Refining a nanobody against bacterial C-factor

The target is C-factor, a bacterial protein. The site considered here combines a stretch of helix with neighboring loops and a little strand, and presents both charged and nonpolar side chains. The binder is a nanobody of 124 residues. All structures are computed, and every statement about binding is a prediction drawn from a modelled interface rather than a measurement.

Target sequence: MNVLITGANRGIGLGFVHHYLEQGCHAWACYRSNPGALADLAPEHLHLLQWDVGLDQDPLGDLPEVIDLLINNAGIYGPGKDGQSLSNITADAMLDVFNVDCVGPLRVVQKLADRVITAKGTIANLSSKMGSSDDNSSGGTYAYRAAKAGLVIISKSMAMDLAPHGVHVITLHPGWVATDMTGNNGLINIETSVRGMCAVIATARNFSPGQFIAFDGKVVPY

Starting nanobody: QVQLQESGGGLVQPGGSLRLSCAASGFQSPGSVYSWVRQAPGEGREWVSDIFIYFDETFYADSVKGRFTIARDNVKNTLYLLMDSLKSDDTAVYYCARIHDDYDEDDAEGPRHWGQGTQVTVSS

The predicted pose of the binder on its target:
């Protein structure tokens, strides 16, 4: 199985790389500028690609001819919580986060859809519960919420457009993931999130096209 | 007050079997994931197994696949680890953990809880 993962040099993205390599898959791991921990890996089925999803350019490296699973994981949070408040948010910050977190996945699919169609494969778009309008009780975080909500609706459009070609699309919420392995203040570890999301991905065809599903299998409201 | 309490550890011969239990009390919801993690003397913690509550999926570390089984009794609110074909390398303190993704700052349950641990010793 050929798996392509954006933002794969750290965090959840790197967790996906480890998981699918352990399953015996071929992994195409994308990074923007610094391969980070990917450079220290030596598995025979790992392929590195340089790809900044925030730019309208081709990735550097050899793409697989067939993609069974495309994971749009690359993203940024933007300014900190205070920098994204009603008082402090700027249009430039809004557009920057939207460009990477929402438009980025669309760019990736535009370039790679034919390879996923050939495999009759799956596209998994990593959004966030923070992109759920119905779940939003705390307000704030304007750039990140708007970008992740935009990805949810774009993911639905991808699902509708690609279903006739045998491609299934799913939208994921990874949970409130820790920045390190031990987690703190309400966070889950990367490995638990990745195991859950991979189980959701493996059963993606049991969900409605483009459906918004958390790592633990619960439906996230729009 | 929320609590996880492990039991069922002990001394067993190589090739033997044990069943560990983890009783969950005080939680208002079933949670997202329950896990078993172990720690051998002088080692870091090693993940052993997960069970995902909503879609009932189970996962195992390679070192225990085919020998260990994770299960949950929803009526008793108890997590189990059934350990067969035990080896000396399985000697460790075993901890259960509960992960709850729907955590809120006002939620008394919190996002992650650990038990106190139970000792498993496989005789040499």
């Amino acid at each position: 199985m050929n798996v392509l993962i954006t933002g794969a040099n750290r965090g959840i993205g790197l967790g996906f790389v480890h998981h699918y390599l352990e399953q015996g898959c071929h992994a195409w791991a994308c990074y923007r500028s610094n391969p980070g921990a990917l450079a220290d890996l030596a598995p025979e089925h790992l392929h590195l690609l340089q790809w900044d999803v925030g730019l309208d350019q081709d990735p550097l490296g050899d793409l697989p001819e067939v993609i069974d699973l495309l994971i749009n994981n690359a993203g940024i949070y933007g300014p900190g919580k205070d920098g994204q408040s009603l008082s402090n948010i700027t249009a430039d910050a809004m557009l920057d986060v939207f460009n990477v977190d929402c438009v980025g996945p669309l760019r990736v699919v535009q370039k790679l859809a034919d390879r996923v169609i050939t495999a009759k494969g799956t596209i998994a778009n990593l959004s966030s519960k923070m992109g759920s309008s119905d779940d939003n009780s705390s307000g704030g975080t304007y750039a990140y919420r708007a970008a992740k909500a935009g990805l949810v609706i774009i993911s639905k459009s991808m699902a509708m457009d690609l279903a006739p070609h045998g491609v299934h699309v799913i939208t994921l919420h990874p949970g409130w993931v820790a920045t390190d392995m031990t987690g703190n203040n309400g966070l889950i570890n990367i490995e638990t999130s990745v195991r859950g999301m991979c189980a959701v991905i493996a059963t993606a065809r049991n969900f409605s096209p483009g459906q918004f599903i958390a790592f633990d299998g619960k439906v996230v409201p729009y | 007050q929320v609590q996880l309490q492990e039991s069922g550890g002990g001394l067993v011969q190589p090739g033997g079997s044990l069943r560990l239990s983890c009783a969950a009390s005080g939680f208002q919801s079933p949670g997202s994931v329950y896990s078993w993690v172990r720690q051998a003397p002088g080692e870091g913690r090693e993940w052993v197994s997960d069970i995902f509550i909503y879609f009932d999926e189970t996962f195992y570390a390679d070192s225990v696949k085919g020998r260990f089984t994770i299960a949950r009794d929803n009526v008793k609110n108890t997590l189990y680890l059934l350990m067969d074909s035990l080896k000396s390398d399985d000697t460790a303190v075993y901890y259960c953990a509960r992960i709850h993704d729907d955590y809120d700052e006002d939620d008394a349950e919190g996002p992650r809880h650990w038990g106190q641990g139970t000792q498993v010793t496989v005789s040499s």

Residues are numbered sequentially along each chain, not by an antibody scheme. In the starting model, the nanobody's CDR2 lies against the target helix bearing R195 and the loop from F215 to K218, which CDR1 also touches. CDR3 reaches target K129, H173, W176 and the loop around L187. Each variant is made from the running best and compared with it, beginning with this design.

The first variant carries F52N in CDR2, where the original phenylalanine rests against target R195, G196 and F215. It is predicted to associate far less readily than the running best, and the replacement is dropped. The model finds no reliable placement for it, so new contacts cannot be assigned. A small polar amide probably cannot cover the surface that an aromatic ring spans between the helix and F215.

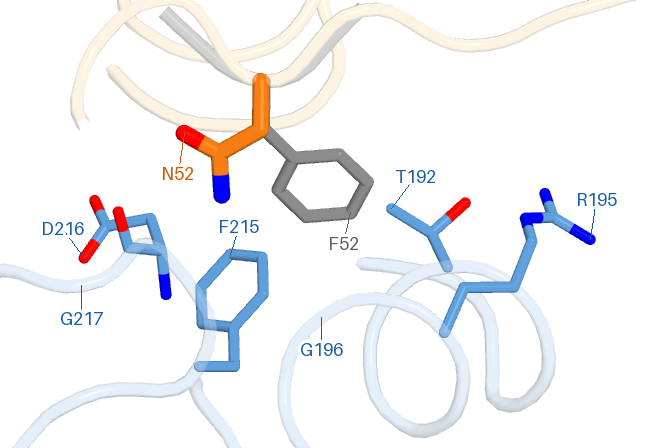
F52N laid onto the earlier design's pose, with the old side chain in gray, the new one in orange, and target residues including R195, G196 and F215 in blue. The close-ups each come from a single predicted structure, whose polar contacts are dashed; the text counts only contacts that most of the models share.

Y54D replaces a CDR2 tyrosine that lies against target G217 and K218. The replacement compromises predicted affinity and is not kept. No dependable pose emerges. Although an aspartate could in principle pair with K218, the result suggests that any such attraction fails to repay the loss of the ring's packing.

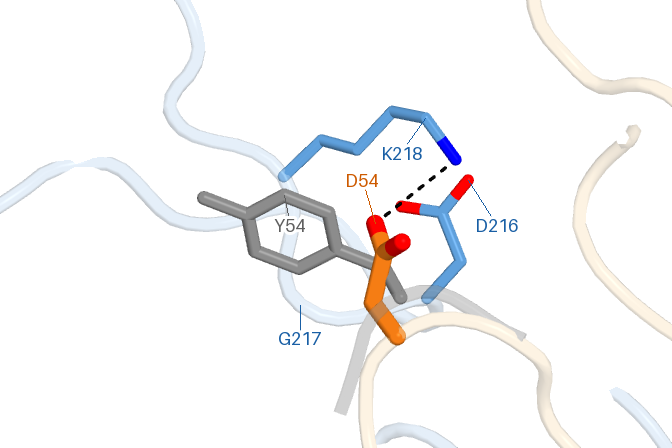
Y54D beside target D216, G217 and K218.

D50Q changes the CDR2 aspartate that forms a salt bridge with target R195. With D50Q in place, the nanobody is expected to bind worse, and the running best stands. The variant's pose is uncertain. Glutamine can still form hydrogen bonds, but it is neutral, so the likely cost is the missing negative charge opposite the arginine.

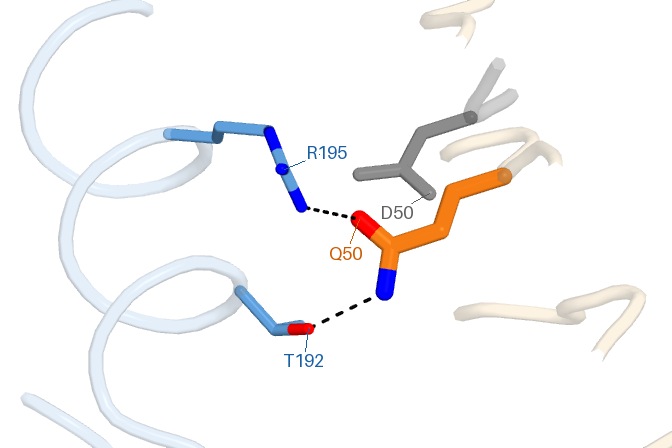
D50Q with target T192 and R195.

P111Y alters a CDR3 proline that touches target G186. This variant is predicted to associate about as readily as the running best, and proline stays. The tyrosine hydrogen bonds to the backbone of target W176 and lies against W176, G186, L187 and I188. These added contacts do not explain the unchanged outcome, though their benefit may be offset by losing proline's restraint on the loop.

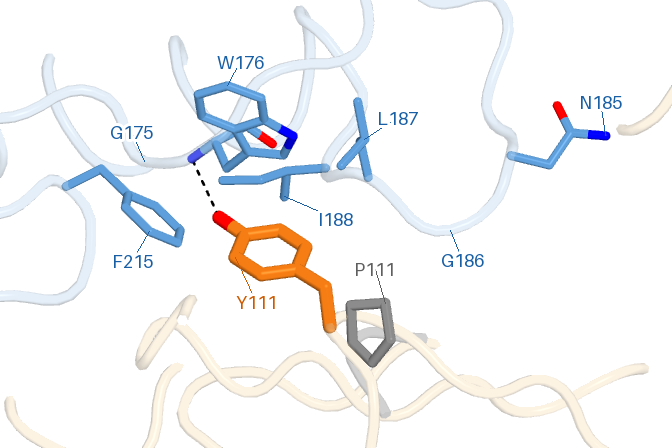
P111Y among target W176, G186, L187 and I188.

Y54Q puts a neutral amide in place of the tyrosine that meets target G217 and K218. The replacement lowers computed affinity and is set aside. It yields no trustworthy pose. Since both glutamine and aspartate fall short here, negative charge alone is an unlikely explanation, and the loss of the broad aromatic surface fits both.

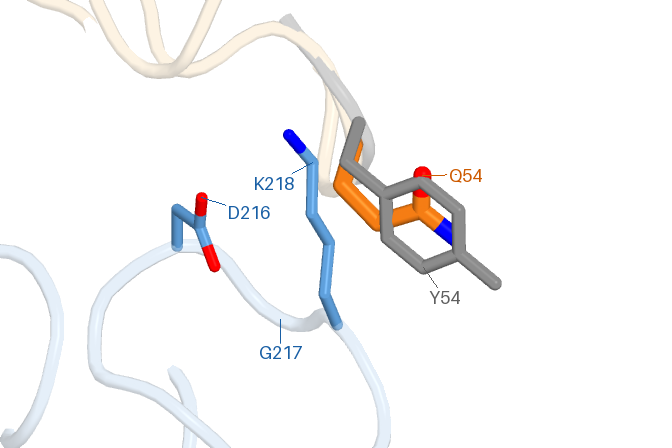
Y54Q next to target D216, G217 and K218.

The next variant combines V33M in CDR1 with Y54L in CDR2. The valine contacts target F215, and the tyrosine contacts G217 and K218. With both replacements in place, the nanobody is expected to bind far worse, and neither is retained. The complex cannot be modelled with confidence. Methionine may crowd F215, and leucine may be a poor substitute for a flat ring, but their effects cannot be separated.

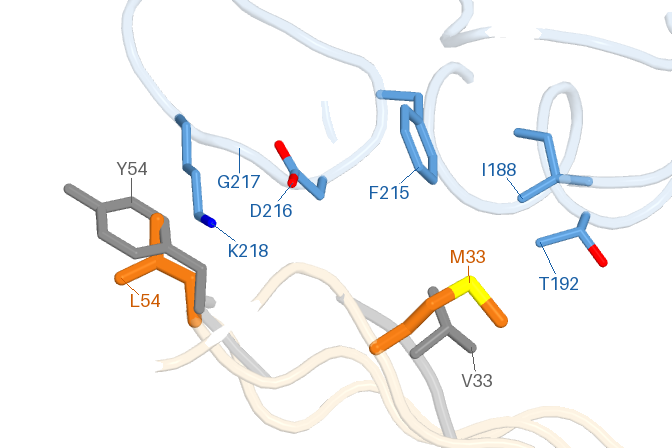
V33M and Y54L with target residues including F215, G217 and K218.

D102F exchanges a CDR3 aspartate, salt bridged to target K218, for an aromatic residue. The variant is predicted to associate about as readily as the running best, so it is not adopted. The phenylalanine settles against target W176 and L187, while nanobody Y54 trades its contact with G217 for one with D216. Either the new packing compensates for the salt bridge, or that bridge contributes little to begin with.

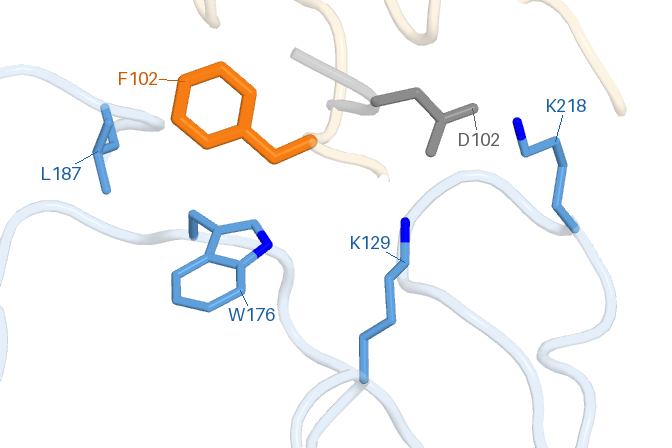
D102F with target K129, W176, L187 and K218.

D50W places tryptophan where the CDR2 aspartate pairs with target R195. The replacement sharply reduces predicted affinity and is discarded. No reliable pose is available to inspect. Like glutamine, tryptophan removes the charge, and its much greater bulk may also obstruct the approach to the helix, which would account for the larger penalty.

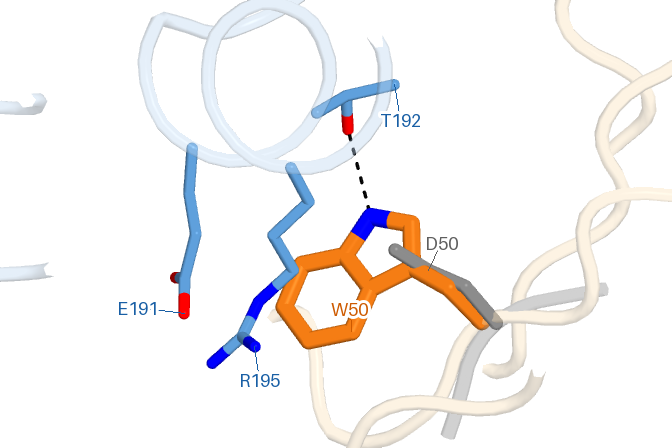
D50W near target E191, T192 and R195.

G110M adds a side chain at a CDR3 glycine that has no consistent contact with the target. With G110M in place, the nanobody is expected to bind far better, and this variant becomes the running best. The methionine nestles against target W176, G186 and L187. Nearby, nanobody R112 gains a hydrogen bond to the backbone of target N185, and nanobody D101 shifts its packing from target F215 to G175. A flexible nonpolar side chain suits tryptophan and leucine, and it probably buries their surfaces without sacrificing a useful side chain, a cost that P111Y and D102F may both pay to reach the same patch.

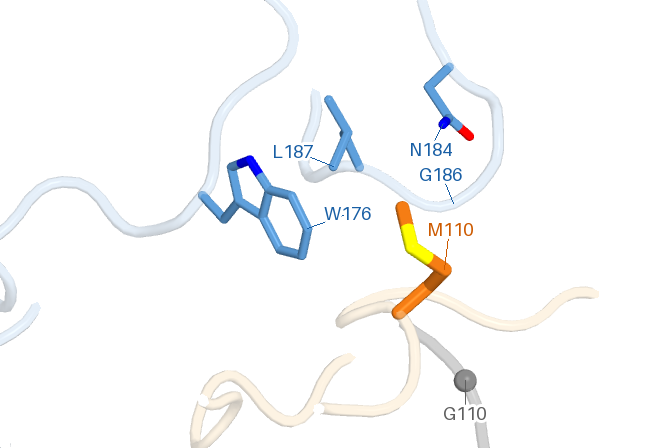
G110M with target W176, N184, G186 and L187.

On this background, S32A in CDR1 is paired with A108K in CDR3. The serine touches and hydrogen bonds to target D216, while A108 makes no lasting contact. The variant is predicted to associate less readily than the running best, and the pair is dropped. A32 still touches D216 but cannot make the hydrogen bond, and K108 finds no stable partner. The pose shifts: nanobody V33 and F52 meet target T192, and nanobody D106 hydrogen bonds to target S138. Meanwhile nanobody I99 leaves target I188, and nanobody D101 loses its hydrogen bonds to target K129 and H173. The serine hydroxyl may help hold the binder in register, although this variant does not isolate it.

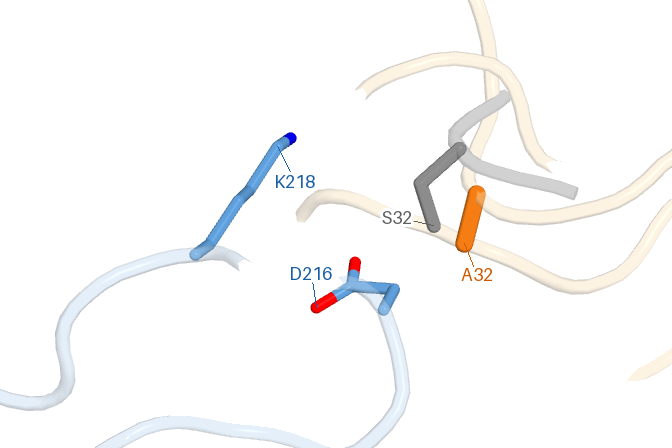
S32A beside target D216 and K218.

Y54D is then combined with D102E. In the running best, Y54 rests on target G217, and D102 only grazes target K129. Together the replacements severely compromise computed affinity, and neither is kept. The pose is unresolved. The earlier result for Y54D alone makes the lost ring a likely contributor, but the longer acid in CDR3 may add a cost of its own.

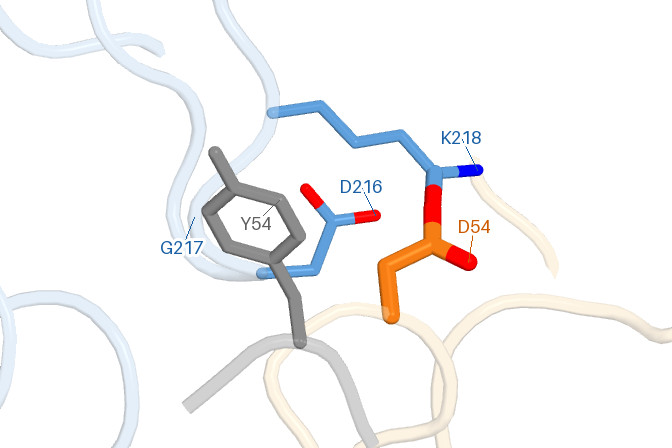
Y54D with the target loop residues D216, G217 and K218.

Another variant makes two CDR3 replacements, I99R and E105Y. The isoleucine sits against target I188 and F215, and the glutamate against M130. With these in place, the nanobody is expected to bind far worse, so the running best is unchanged. The model gives no convincing arrangement for the complex. Arginine would bring a charge into a nonpolar contact, and tyrosine would swap an acid for a bulky ring near target K81, so either or both could be responsible.

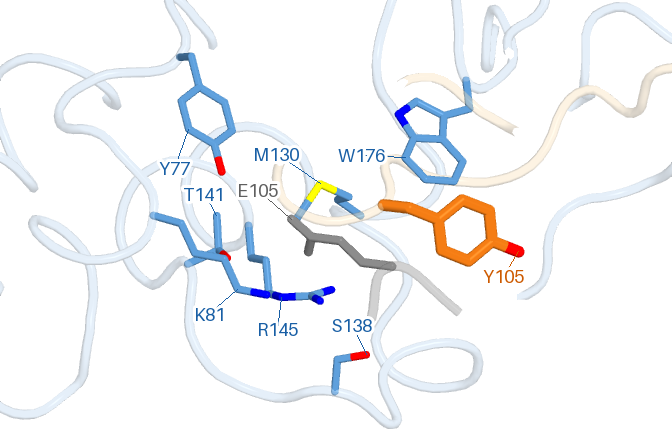
E105Y laid onto the earlier design's pose, with target residues including Y77, K81, M130 and R145.

Y54R and F55L change adjacent aromatic residues in CDR2. The tyrosine touches target G217, and the phenylalanine covers A199, V200, D216 and G217. The variant is predicted to associate far less readily than the running best and is not carried forward. It adopts a different pose, in which R54 lies against target I76 and forms a salt bridge with D96, while L55 meets D92, A93 and D96. Losing the ring at position 54 may again loosen the original arrangement, though the two replacements are not tested apart.

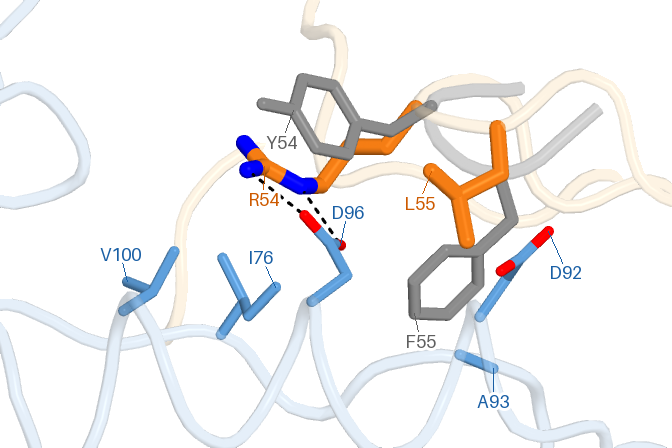
Y54R and F55L, with the earlier binder laid onto the variant's pose, near target I76, D92, A93 and D96.

F55L is also tried with A108K. As before, F55 covers target A199, V200, D216 and G217, and A108 has no persistent partner. The pair boosts predicted affinity, and the variant becomes the running best. Leucine keeps the contacts with V200, D216 and G217 but not A199, and nanobody V33 regains its packing against target F215. K108 makes no steady contact. The smaller leucine may let neighboring residues settle more closely, or the lysine may influence the acidic CDR3 loop, but the contacts do not clearly explain the gain and neither replacement can take sole credit. Their success together does point toward S32A and Y54R as the likelier liabilities in the earlier pairs.

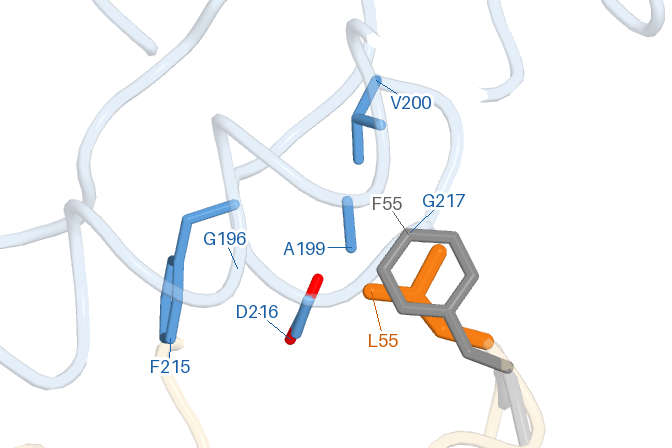
F55L with target residues including A199, V200, D216 and G217.

The best design overall carries F55L, A108K and G110M. It has a confidently modelled interface and is predicted to bind far better than the starting nanobody.

Final nanobody: QVQLQESGGGLVQPGGSLRLSCAASGFQSPGSVYSWVRQAPGEGREWVSDIFIYLDETFYADSVKGRFTIARDNVKNTLYLLMDSLKSDDTAVYYCARIHDDYDEDDKEMPRHWGQGTQVTVSS

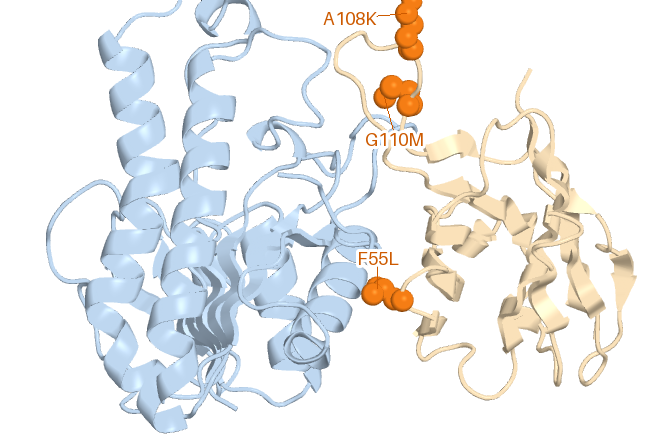
The whole final complex, with the target in pale blue, the nanobody in pale orange, and the side chains of L55, K108 and M110 as orange spheres.

For this target, the predictions most clearly favor a nonpolar side chain against the patch formed by W176, G186 and L187, supplied by methionine at nanobody position 110. In CDR2 they favor an acid at 50 opposite target R195, an aromatic ring at 52 against G196 and F215, and tyrosine at 54 beside K218. Position 55, near target V200, accommodates leucine, at least alongside K108. Paired replacements give weaker support for keeping a hydroxyl at 32 for target D216, compact nonpolar residues at 33 and 99 for target F215 and I188, and an acid at 105, which pairs with target K81 in the final model. Nanobody D101, D104 and R112 add hydrogen bonds in that model, but their importance is untested.

The predictions disfavor removing the charge at 50, especially with added bulk, and exchanging the rings at 52 or 54 for smaller polar side chains. Positions 102 and 111 tolerate the aromatic residues tried in the starting design but gain nothing from them. The favored binder preserves the charge pairing and aromatic packing at 50, 52 and 54 while adding nonpolar contact from a previously unused position in CDR3.